# Tuning an antibody Fv against YbgF

The surface that this binder covered was mostly helical, with exposed aromatic rings scattered among lysines, glutamines and acidic side chains. It belongs to YbgF, a protein of the bacterial Tol-pal system. Every structure and binding outcome described here was computed, not measured.

Target: MMQKASYAEATAAFSDFLQRNPNDSLADNARYWLGESYYARSDYPRAAETFLDAYEKNKTGPKAPDTLLKLGMALGKLDKKKEACASFRELSRSFPNATAQIKDKAAQESQRIGCS

Starting Fv: VH: EVQLQQSGPELVQPGASVKISCKTSGYNFEKFSVHWVKQSHGKSLEWIGGINAGTGEASYKQSFKDKATLTVDKSSSTAYMELNSLTSEDSAVYYCATGHREYWGQGTLVTVSA VL: DILLTQSPAILSVSPGERVSFSCRASQSVETNLHWFQQRINGSPRLLIEYATDLQSGIPSRFSGSGSGTDFTLTINSVESEDIADYYCQQNYEDPLTFGSGTKLEIK

Backbone model:
């Protein structure tokens, strides 16, 4: 229970920060962590919405590959195969120099859900 | 489905070399890296390095750079690790694993005789 | 290198008890922290990925939590088949590192 309360507190804190500081230099990082907070609580619909918003607001930022990976993972949890596969394809296409860890995980998820 | 089958145990003399194979099946070998991990008796797991099965590019933990050589053979979907200049400190079980360590080989025991 | 410190080294419990394994990273690894089980004479087996994602085929009594530097693996009600060593591992940055492990014993 304490760990779940921690994620709820993190959600509130990141949400409040972004409401007050939407263009802050830390806003991209905060959007990513807001999505992670929803994901950790198994709130995959809000996680996916948040990660998508994060990517659309900064498609070239340092968190963009991580965001696309987590977006695809959240969509996979929602059984939205077509959309999950699109996120993994965008990651591969737009971030060929993402870390090996991100690329390996995206490949693993693509194979698991049957992306072509 | 996904399987990583390692070569059998090795009993070797100090100063020798050994080459361990890791034959994979059930997934697209070229899409994933293969990682190698050392486990000495009664001790924790230690990452040796990883190799991109598509490009053949390898990376190593600094302490293993002069000890281990990672290669792949795409035609057989097999990864290899060669350990050179063996000493008793190299006696361990060695594992191969897929890039996100979801699947592991059964381990290969290397014993360097005193 | 990122040091992962696991505590305690040994957990000794009765069947049905709830147990928690601690892993502390020397710097933030975000959620790039994974948990493995290794039974005697077995290969490591992935239990939890990305701090909280329970792997397919792993019993629901296992769960993970945490982010940043402090992580916990929990077994809600220990069964005799859970006797094993448990390791955390980070892949936030190279070199990949493992914790020293926690041994679970059943009284």
């Amino acid at each position: 229970m304490m760990q779940k309360a921690s994620y709820a507190e993190a959600t509130a804190a990141f949400s409040d920060f972004l409401q007050r500081n939407p263009n802050d230099s830390l806003a991209d990082n905060a959007r990513y962590w807001l999505g992670e907070s929803y994901y950790a609580r198994s709130d995959y619909p809000r996680a996916a919405e948040t990660f998508l918003d994060a990517y659309e607001k900064n498609k070239t930022g340092p968190k963009a590959p991580d965001t696309l990976l987590k977006l695809g993972m959240a969509l996979g949890k929602l059984d939205k195969k077509k959309e999950a596969c699109a996120s993994f394809r965008e990651l591969s296409r737009s971030f060929p120099n993402a870390t090996a860890q991100i690329k390996d995980k995206a490949a693993q998820e693509s194979q698991r859900i049957g992306c072509s | 489905e996904v399987q990583l089958q390692q070569s059998g145990p090795e009993l070797v003399q100090p100063g020798a070399s050994v080459k361990i194979s890791c034959k994979t099946s059930g997934y697209n070998f070229e899409k994933f890296s293969v990682h190698w991990v050392k486990q000495s008796h009664g001790k924790s797991l230690e990452w040796i390095g990883g190799i991109n099965a598509g490009t053949g590019e390898a990376s190593y933990k600094q302490s293993f750079k002069d000890k281990a050589t990672l290669t792949v053979d795409k035609s057989s979907s097999t990864a290899y690790m060669e350990l050179n200049s063996l000493t008793s400190e190299d006696s361990a079980v060695y594992y191969c694993a897929t890039g996100h360590r979801e699947y592991w080989g059964q381990g290969t025991l290397v014993t360097v005789s005193a | 290198d990122i040091l992962l410190t696991q505590s305690p080294a040994i957990l000794s419990v009765s069947p049905g008890e709830r147990v928690s394994f601690s892993c502390r990273a020397s710097q933030s690894v975000e959620t790039n922290l994974h948990w493995f089980q290794q039974r005697i004479n077995g290969s490591p087996r992935l239990l939890i990925e990305y701090a909280t994602d329970l792997q397919s085929g792993i019993p629901s009594r296992f769960s993970g939590s945490g982010s940043g530097t402090d992580f916990t693996l929990t077994i809600n009600s220990v069964e005799s088949e859970d006797i094993a060593d448990y390791y955390c591992q980070q892949n936030y940055e190279d070199p990949l590192t493992f914790g020293s492990g926690t041994k679970l014993e059943i009284k």

Binder residues are labelled VH or VL and numbered sequentially along each chain, not by an antibody scheme. Unlabelled residues are the target's. Each trial was made on, and compared with, the best design so far, called the incumbent.

Trial 1. If the binder took on VH Glu102Phe/VL Glu30Asp, its predicted engagement with the target would be impaired. VH Glu102, in CDR-H3, had hydrogen-bonded to Gln108. VL Glu30, in CDR-L1, had rested on Trp33 and formed a salt bridge with Lys63, close to the like-charged Asp66. The variant could not be placed reliably, so neither swap could be singled out.

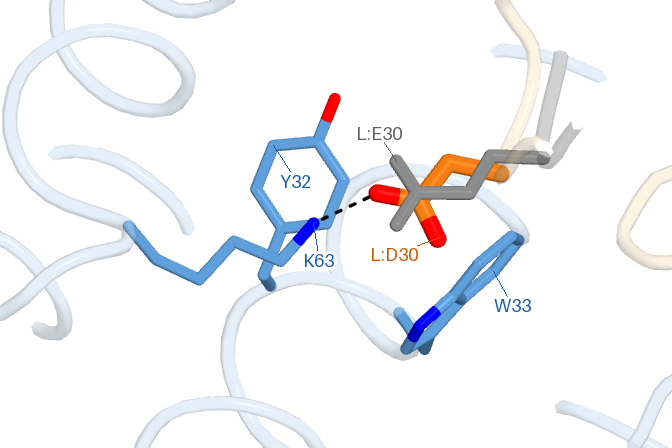
VL Glu30Asp near Tyr32, Trp33 and Lys63, with the old side chain gray, the new one orange and target residues blue. Only one of the repeated predictions is pictured each time, with dashes for its possible hydrogen bonds; the text goes by what most predictions agree on, which may be fewer bonds.

Trial 2. As a result of VL Glu49Asp, the binder gained predicted affinity. This framework position kept its salt bridge with Lys105 but stopped packing against it, and VL Thr31 picked up a hydrogen bond to Glu36. The shorter acid may have held the charge pair while letting its neighbours settle. The variant became the incumbent.

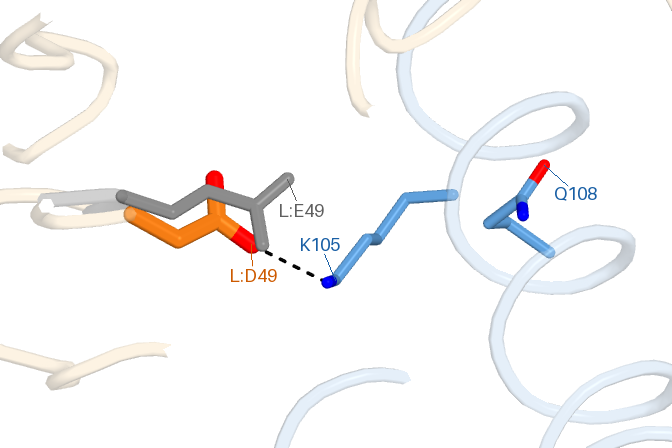
VL Glu49Asp beside Lys105 and Gln108.

Trial 3. With VH Phe32Ser/VH His100Lys, the modelled complex seemed far more loosely bound. The CDR-H1 phenylalanine had covered Ala107 and Gln108, and the CDR-H3 histidine had lain against Lys105. No dependable pose emerged. Losing a ring and bringing a positive charge toward Lys105 were both plausible causes.

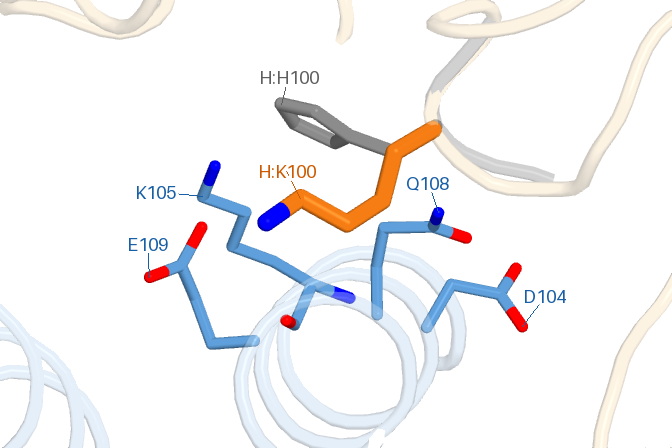
VH His100Lys, laid onto the earlier design's pose, with Asp104, Lys105, Gln108 and Glu109.

Trial 4. As a result of VL Asp94Glu, predicted affinity increased. The CDR-L3 aspartate had hydrogen-bonded to Gln101, whereas the longer glutamate only grazed it, so the contacts did not explain the gain. The swap was carried forward.

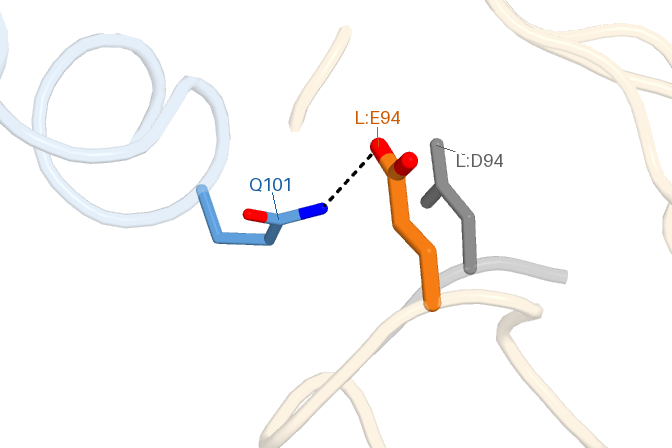
VL Asp94Glu near Gln101.

Trial 5. If the binder took on VH Tyr27His, its modelled engagement would be preserved. Either ring at this CDR-H1 position merely brushed Gln111, which suggested a tolerant edge of the interface. VH Phe32 gained packing on Gln111, but the incumbent stayed.

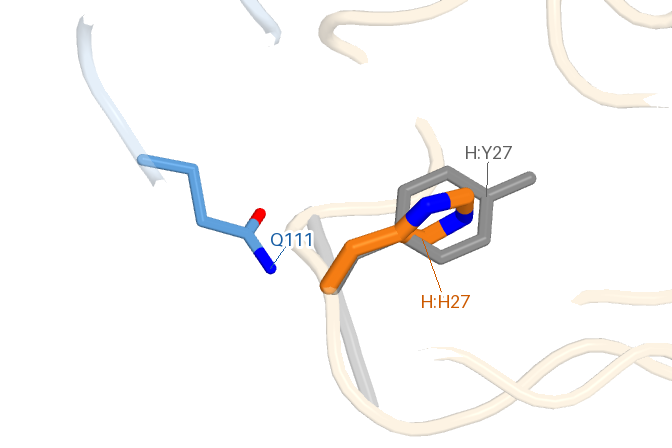
VH Tyr27His near Gln111.

Trial 6. As a result of VL Tyr50Asp, much predicted affinity was lost. The CDR-L2 tyrosine had packed on Lys70 and Lys105. Aspartate made a salt bridge with Lys105 but sat near the like-charged Glu109. The pose shifted, and VL Thr31 lost hold of Trp33 and Glu36. A new charge pair apparently could not replace a broad ring against the lysines' hydrocarbon stems.

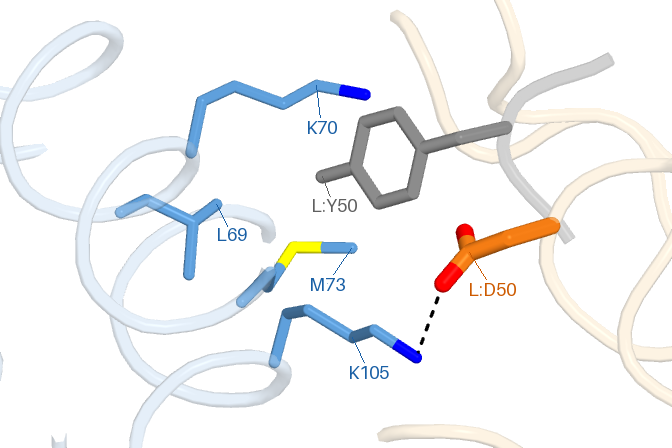
VL Tyr50Asp among Leu69, Lys70, Met73 and Lys105.

Trial 7. With VL Thr52Leu/VL Asn91Ser, the modelled complex seemed more tightly bound. Both positions kept their partners, with VL Leu52 in CDR-L2 packing on Ala40 and VL Ser91 in CDR-L3 on Gln101. VL Thr31 gained a hydrogen bond to Lys70, while the VH Gly26 backbone lost one to Gln111. Leucine may have suited the nonpolar alanine better, but the swaps were never separated. Both entered the incumbent.

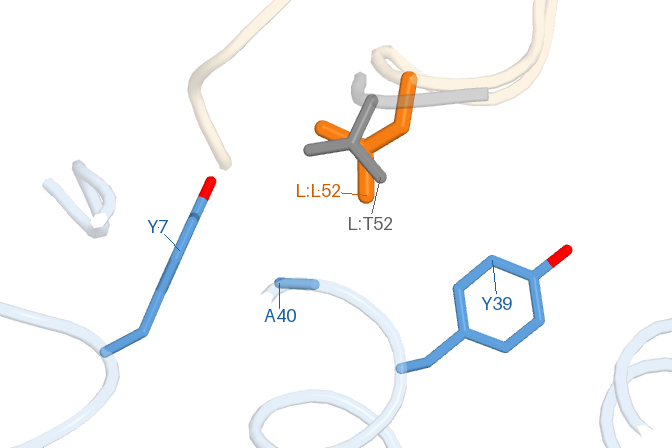
VL Thr52Leu near Tyr7, Tyr39 and Ala40.

Trial 8. After VH Tyr27His/VH Glu102Tyr, predicted affinity held. VH His27 still just reached Gln111. VH Tyr102 gave up the glutamate's hydrogen bond and packing with Gln108, while VH His100 gained contact with Asp104. That hydrogen bond therefore looked dispensable, though the incumbent was not displaced.

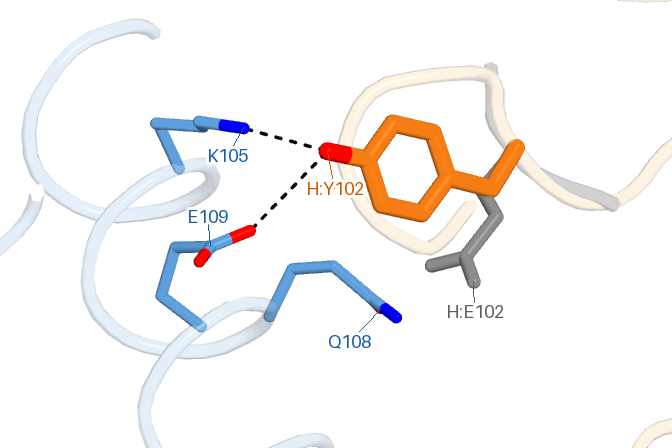
VH Glu102Tyr near Lys105, Gln108 and Glu109.

Trial 9. If the binder took on VH His100Glu, its predicted engagement would be severely impaired. Glutamate packed on Lys105 and Gln108 as histidine had, but also pressed against Asp104, plausibly an unwelcome meeting of acids. VL Tyr50 traded Lys70 and Met73 for Leu69, and VL Thr31 lost its bond to Lys70, so the disturbance reached across both chains.

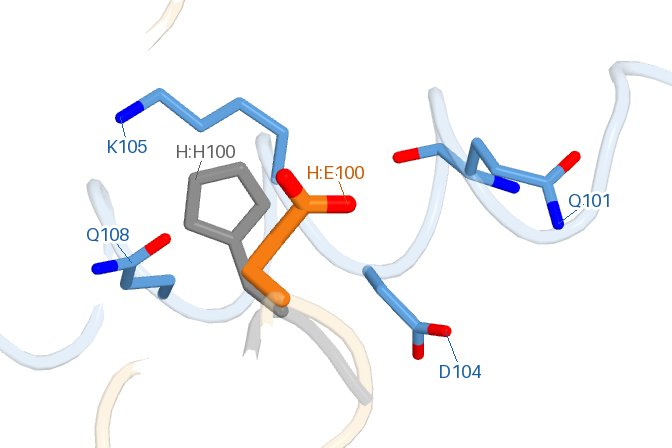
VH His100Glu among Gln101, Asp104, Lys105 and Gln108.

Trial 10. As a result of VH Tyr27His, now on the newer incumbent, predicted affinity was neither gained nor lost. Contact with Gln111 remained marginal. The VH Gly26 backbone recovered its hydrogen bond to that residue without evident benefit, and the swap was left behind.

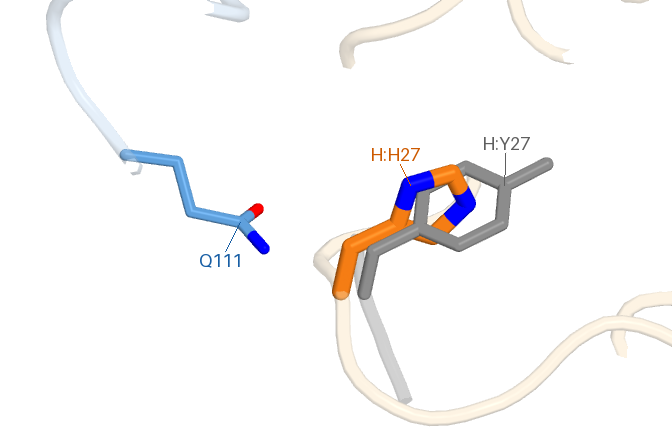
VH Tyr27His alongside Gln111.

Trial 11. With VL Thr31Val, the modelled complex seemed just as tightly bound. This CDR-L1 threonine had packed on Trp33 and hydrogen-bonded to Glu36 and Lys70. Valine, similar in shape but lacking the hydroxyl, packed on Trp33 and Glu36, while VL Tyr50 slipped off Lys70. Shape seemed to matter more here than hydrogen bonding. The incumbent kept its threonine.

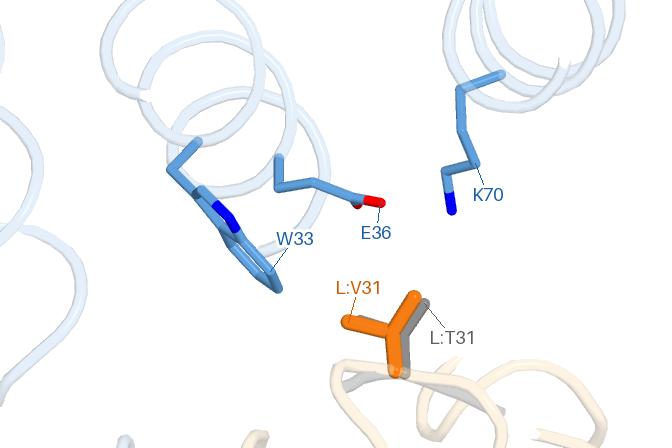
VL Thr31Val beside Trp33, Glu36 and Lys70.

Trial 12. After VH Glu102Gln, computed affinity held. The amide reproduced the acid's hydrogen bond and packing with Gln108, suggesting that the negative charge contributed little. The swap was not kept.

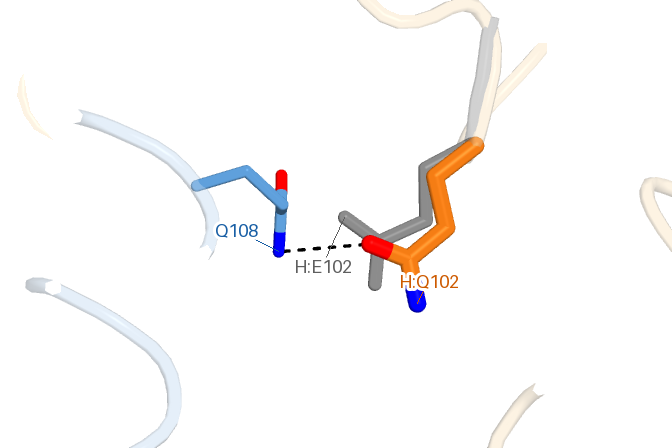
VH Glu102Gln beside Gln108.

Trial 13. If the binder took on VH Gly99Ala, its modelled engagement would be impaired. The CDR-H3 glycine had hardly touched Asp104. Alanine packed against it, and VH Ser33 lost its backbone hydrogen bond to the same aspartate. The added methyl group probably crowded that polar contact.

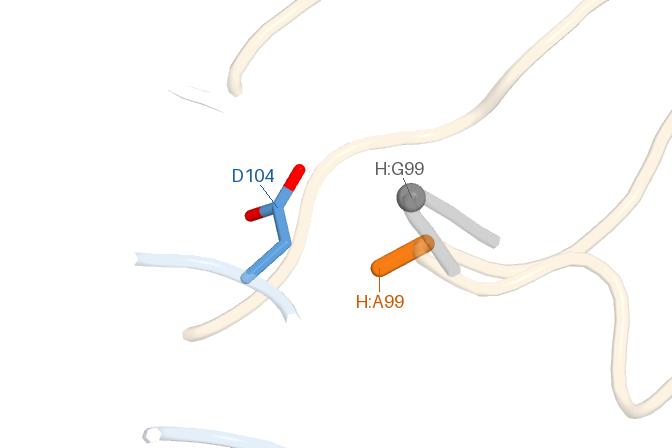
VH Gly99Ala beside Asp104.

Trial 14. As a result of VH Gly26Ser/VL Asp53Thr, predicted affinity fell steeply. VH position 26, in CDR-H1, skimmed Gln111 either way. VL Asp53, in CDR-L2, had packed on and hydrogen-bonded to Tyr39 and formed a salt bridge with Lys77. Threonine kept only faint contact with Tyr39, and VL Tyr50 lost Met73. The contacts pointed toward the VL swap, without isolating it.

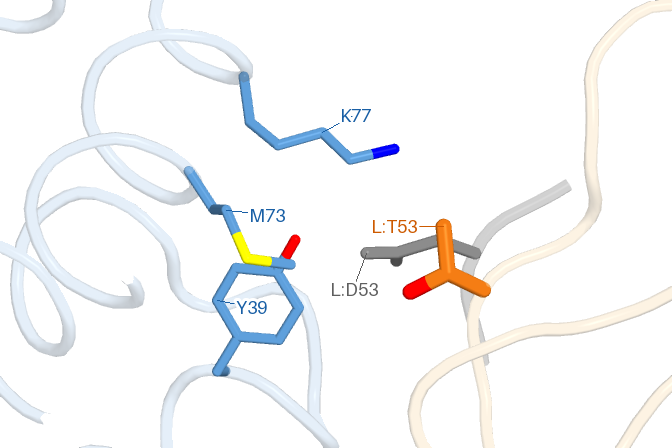
VL Asp53Thr near Tyr39, Met73 and Lys77.

Trial 15. With VL Asp53Thr/VL Ser56Phe, the modelled complex seemed more loosely bound. Threonine again gave up the aspartate's bonds, only brushing Tyr39 and Lys77. VL position 56, also in CDR-L2, made no lasting target contact with either side chain, leaving the missing acid as the likelier cause.

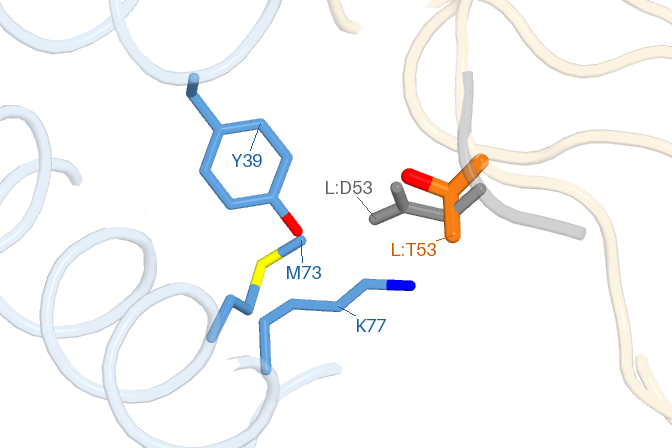
VL Asp53Thr with Tyr39, Met73 and Lys77.

Trial 16. As a result of VL Tyr50His/VL Ser56Asp, predicted affinity decreased sharply. Histidine kept the tyrosine's packing on Lys105 but not on Lys70 or Met73, and VL Thr31 lost its bond to Lys70. VL Asp56 barely reached Arg112. The smaller ring probably could not span the patch, although the second swap may have contributed.

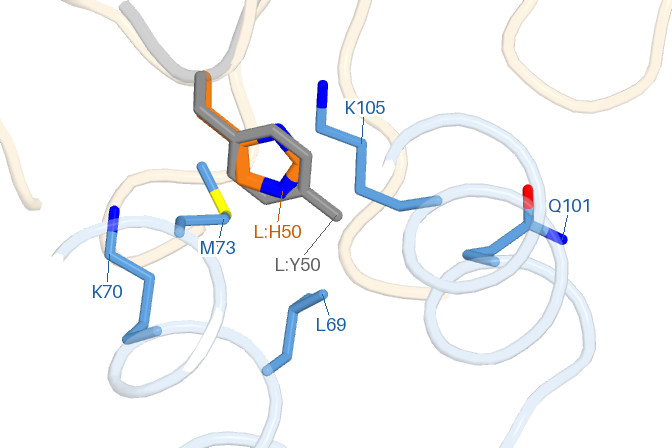
VL Tyr50His among Leu69, Lys70, Met73, Gln101 and Lys105.

Trial 17. If the binder took on VL Asp53Gln, its predicted engagement would be greatly impaired. Glutamine hydrogen-bonded to Tyr39 and Glu109, but lost the packing on Tyr39 and the salt bridge with Lys77. Made alone, this swap supported the inference from the threonine variants that the site wanted a short, negatively charged side chain.

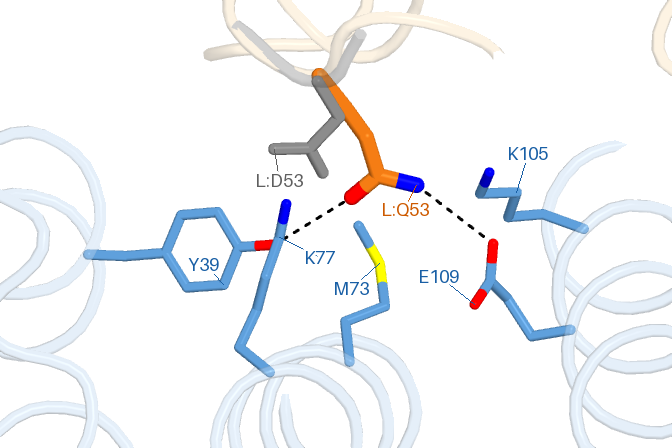
VL Asp53Gln among Tyr39, Met73, Lys77, Lys105 and Glu109.

Trial 18. As a result of VL Asp49Tyr/VL Glu94Asp, a large loss of affinity was predicted. Tyrosine replaced the salt bridge to Lys105 with packing, and VL Asp94 had no steady target contact. VL Thr31 and VL Tyr50 both lost Lys70, with the latter now touching Leu69. Bulk in place of charge may have displaced these neighbours, but the second swap also undid an earlier gain.

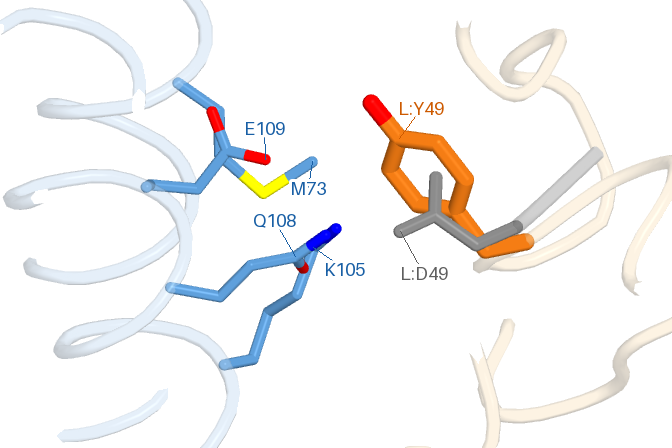
VL Asp49Tyr near Met73, Lys105, Gln108 and Glu109.

The best design overall was the incumbent from trial 7, carrying VL Glu49Asp/VL Thr52Leu/VL Asn91Ser/VL Asp94Glu. It was predicted to bind far better than the starting Fv, with a confidently modelled interface.

Final Fv: VH: EVQLQQSGPELVQPGASVKISCKTSGYNFEKFSVHWVKQSHGKSLEWIGGINAGTGEASYKQSFKDKATLTVDKSSSTAYMELNSLTSEDSAVYYCATGHREYWGQGTLVTVSA VL: DILLTQSPAILSVSPGERVSFSCRASQSVETNLHWFQQRINGSPRLLIDYALDLQSGIPSRFSGSGSGTDFTLTINSVESEDIADYYCQQSYEEPLTFGSGTKLEIK

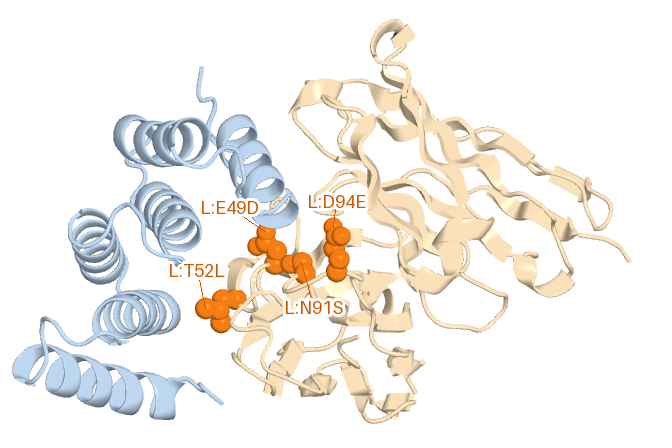
The final complex, with the target pale blue, the binder pale orange and side chains that differ from the start as orange spheres.

The predictions favored a binder built around CDR-L2 and its flank: aspartate at VL 49 for Lys105, tyrosine at VL 50 across Lys70, Met73 and Lys105, and aspartate at VL 53 for Tyr39 and Lys77. They also favored histidine at VH 100 against Lys105 and Gln108, and glycine at VH 99, leaving room for VH Ser33 to bond with Asp104. VL Leu52 and VL Ser91 were favored as a pair, and VL Glu94 for reasons the contacts left unclear. VH Phe32 and VL Glu30 made persistent contacts but were never changed alone.

VH 27, VH 102 and VL 31 tolerated some substitution. The changes to avoid, by these predictions, were a smaller side chain at VL 50, a neutral one at VL 53, added bulk at VH 99, a charged replacement at VH 100 and, less certainly, a ring in place of the acid at VL 49.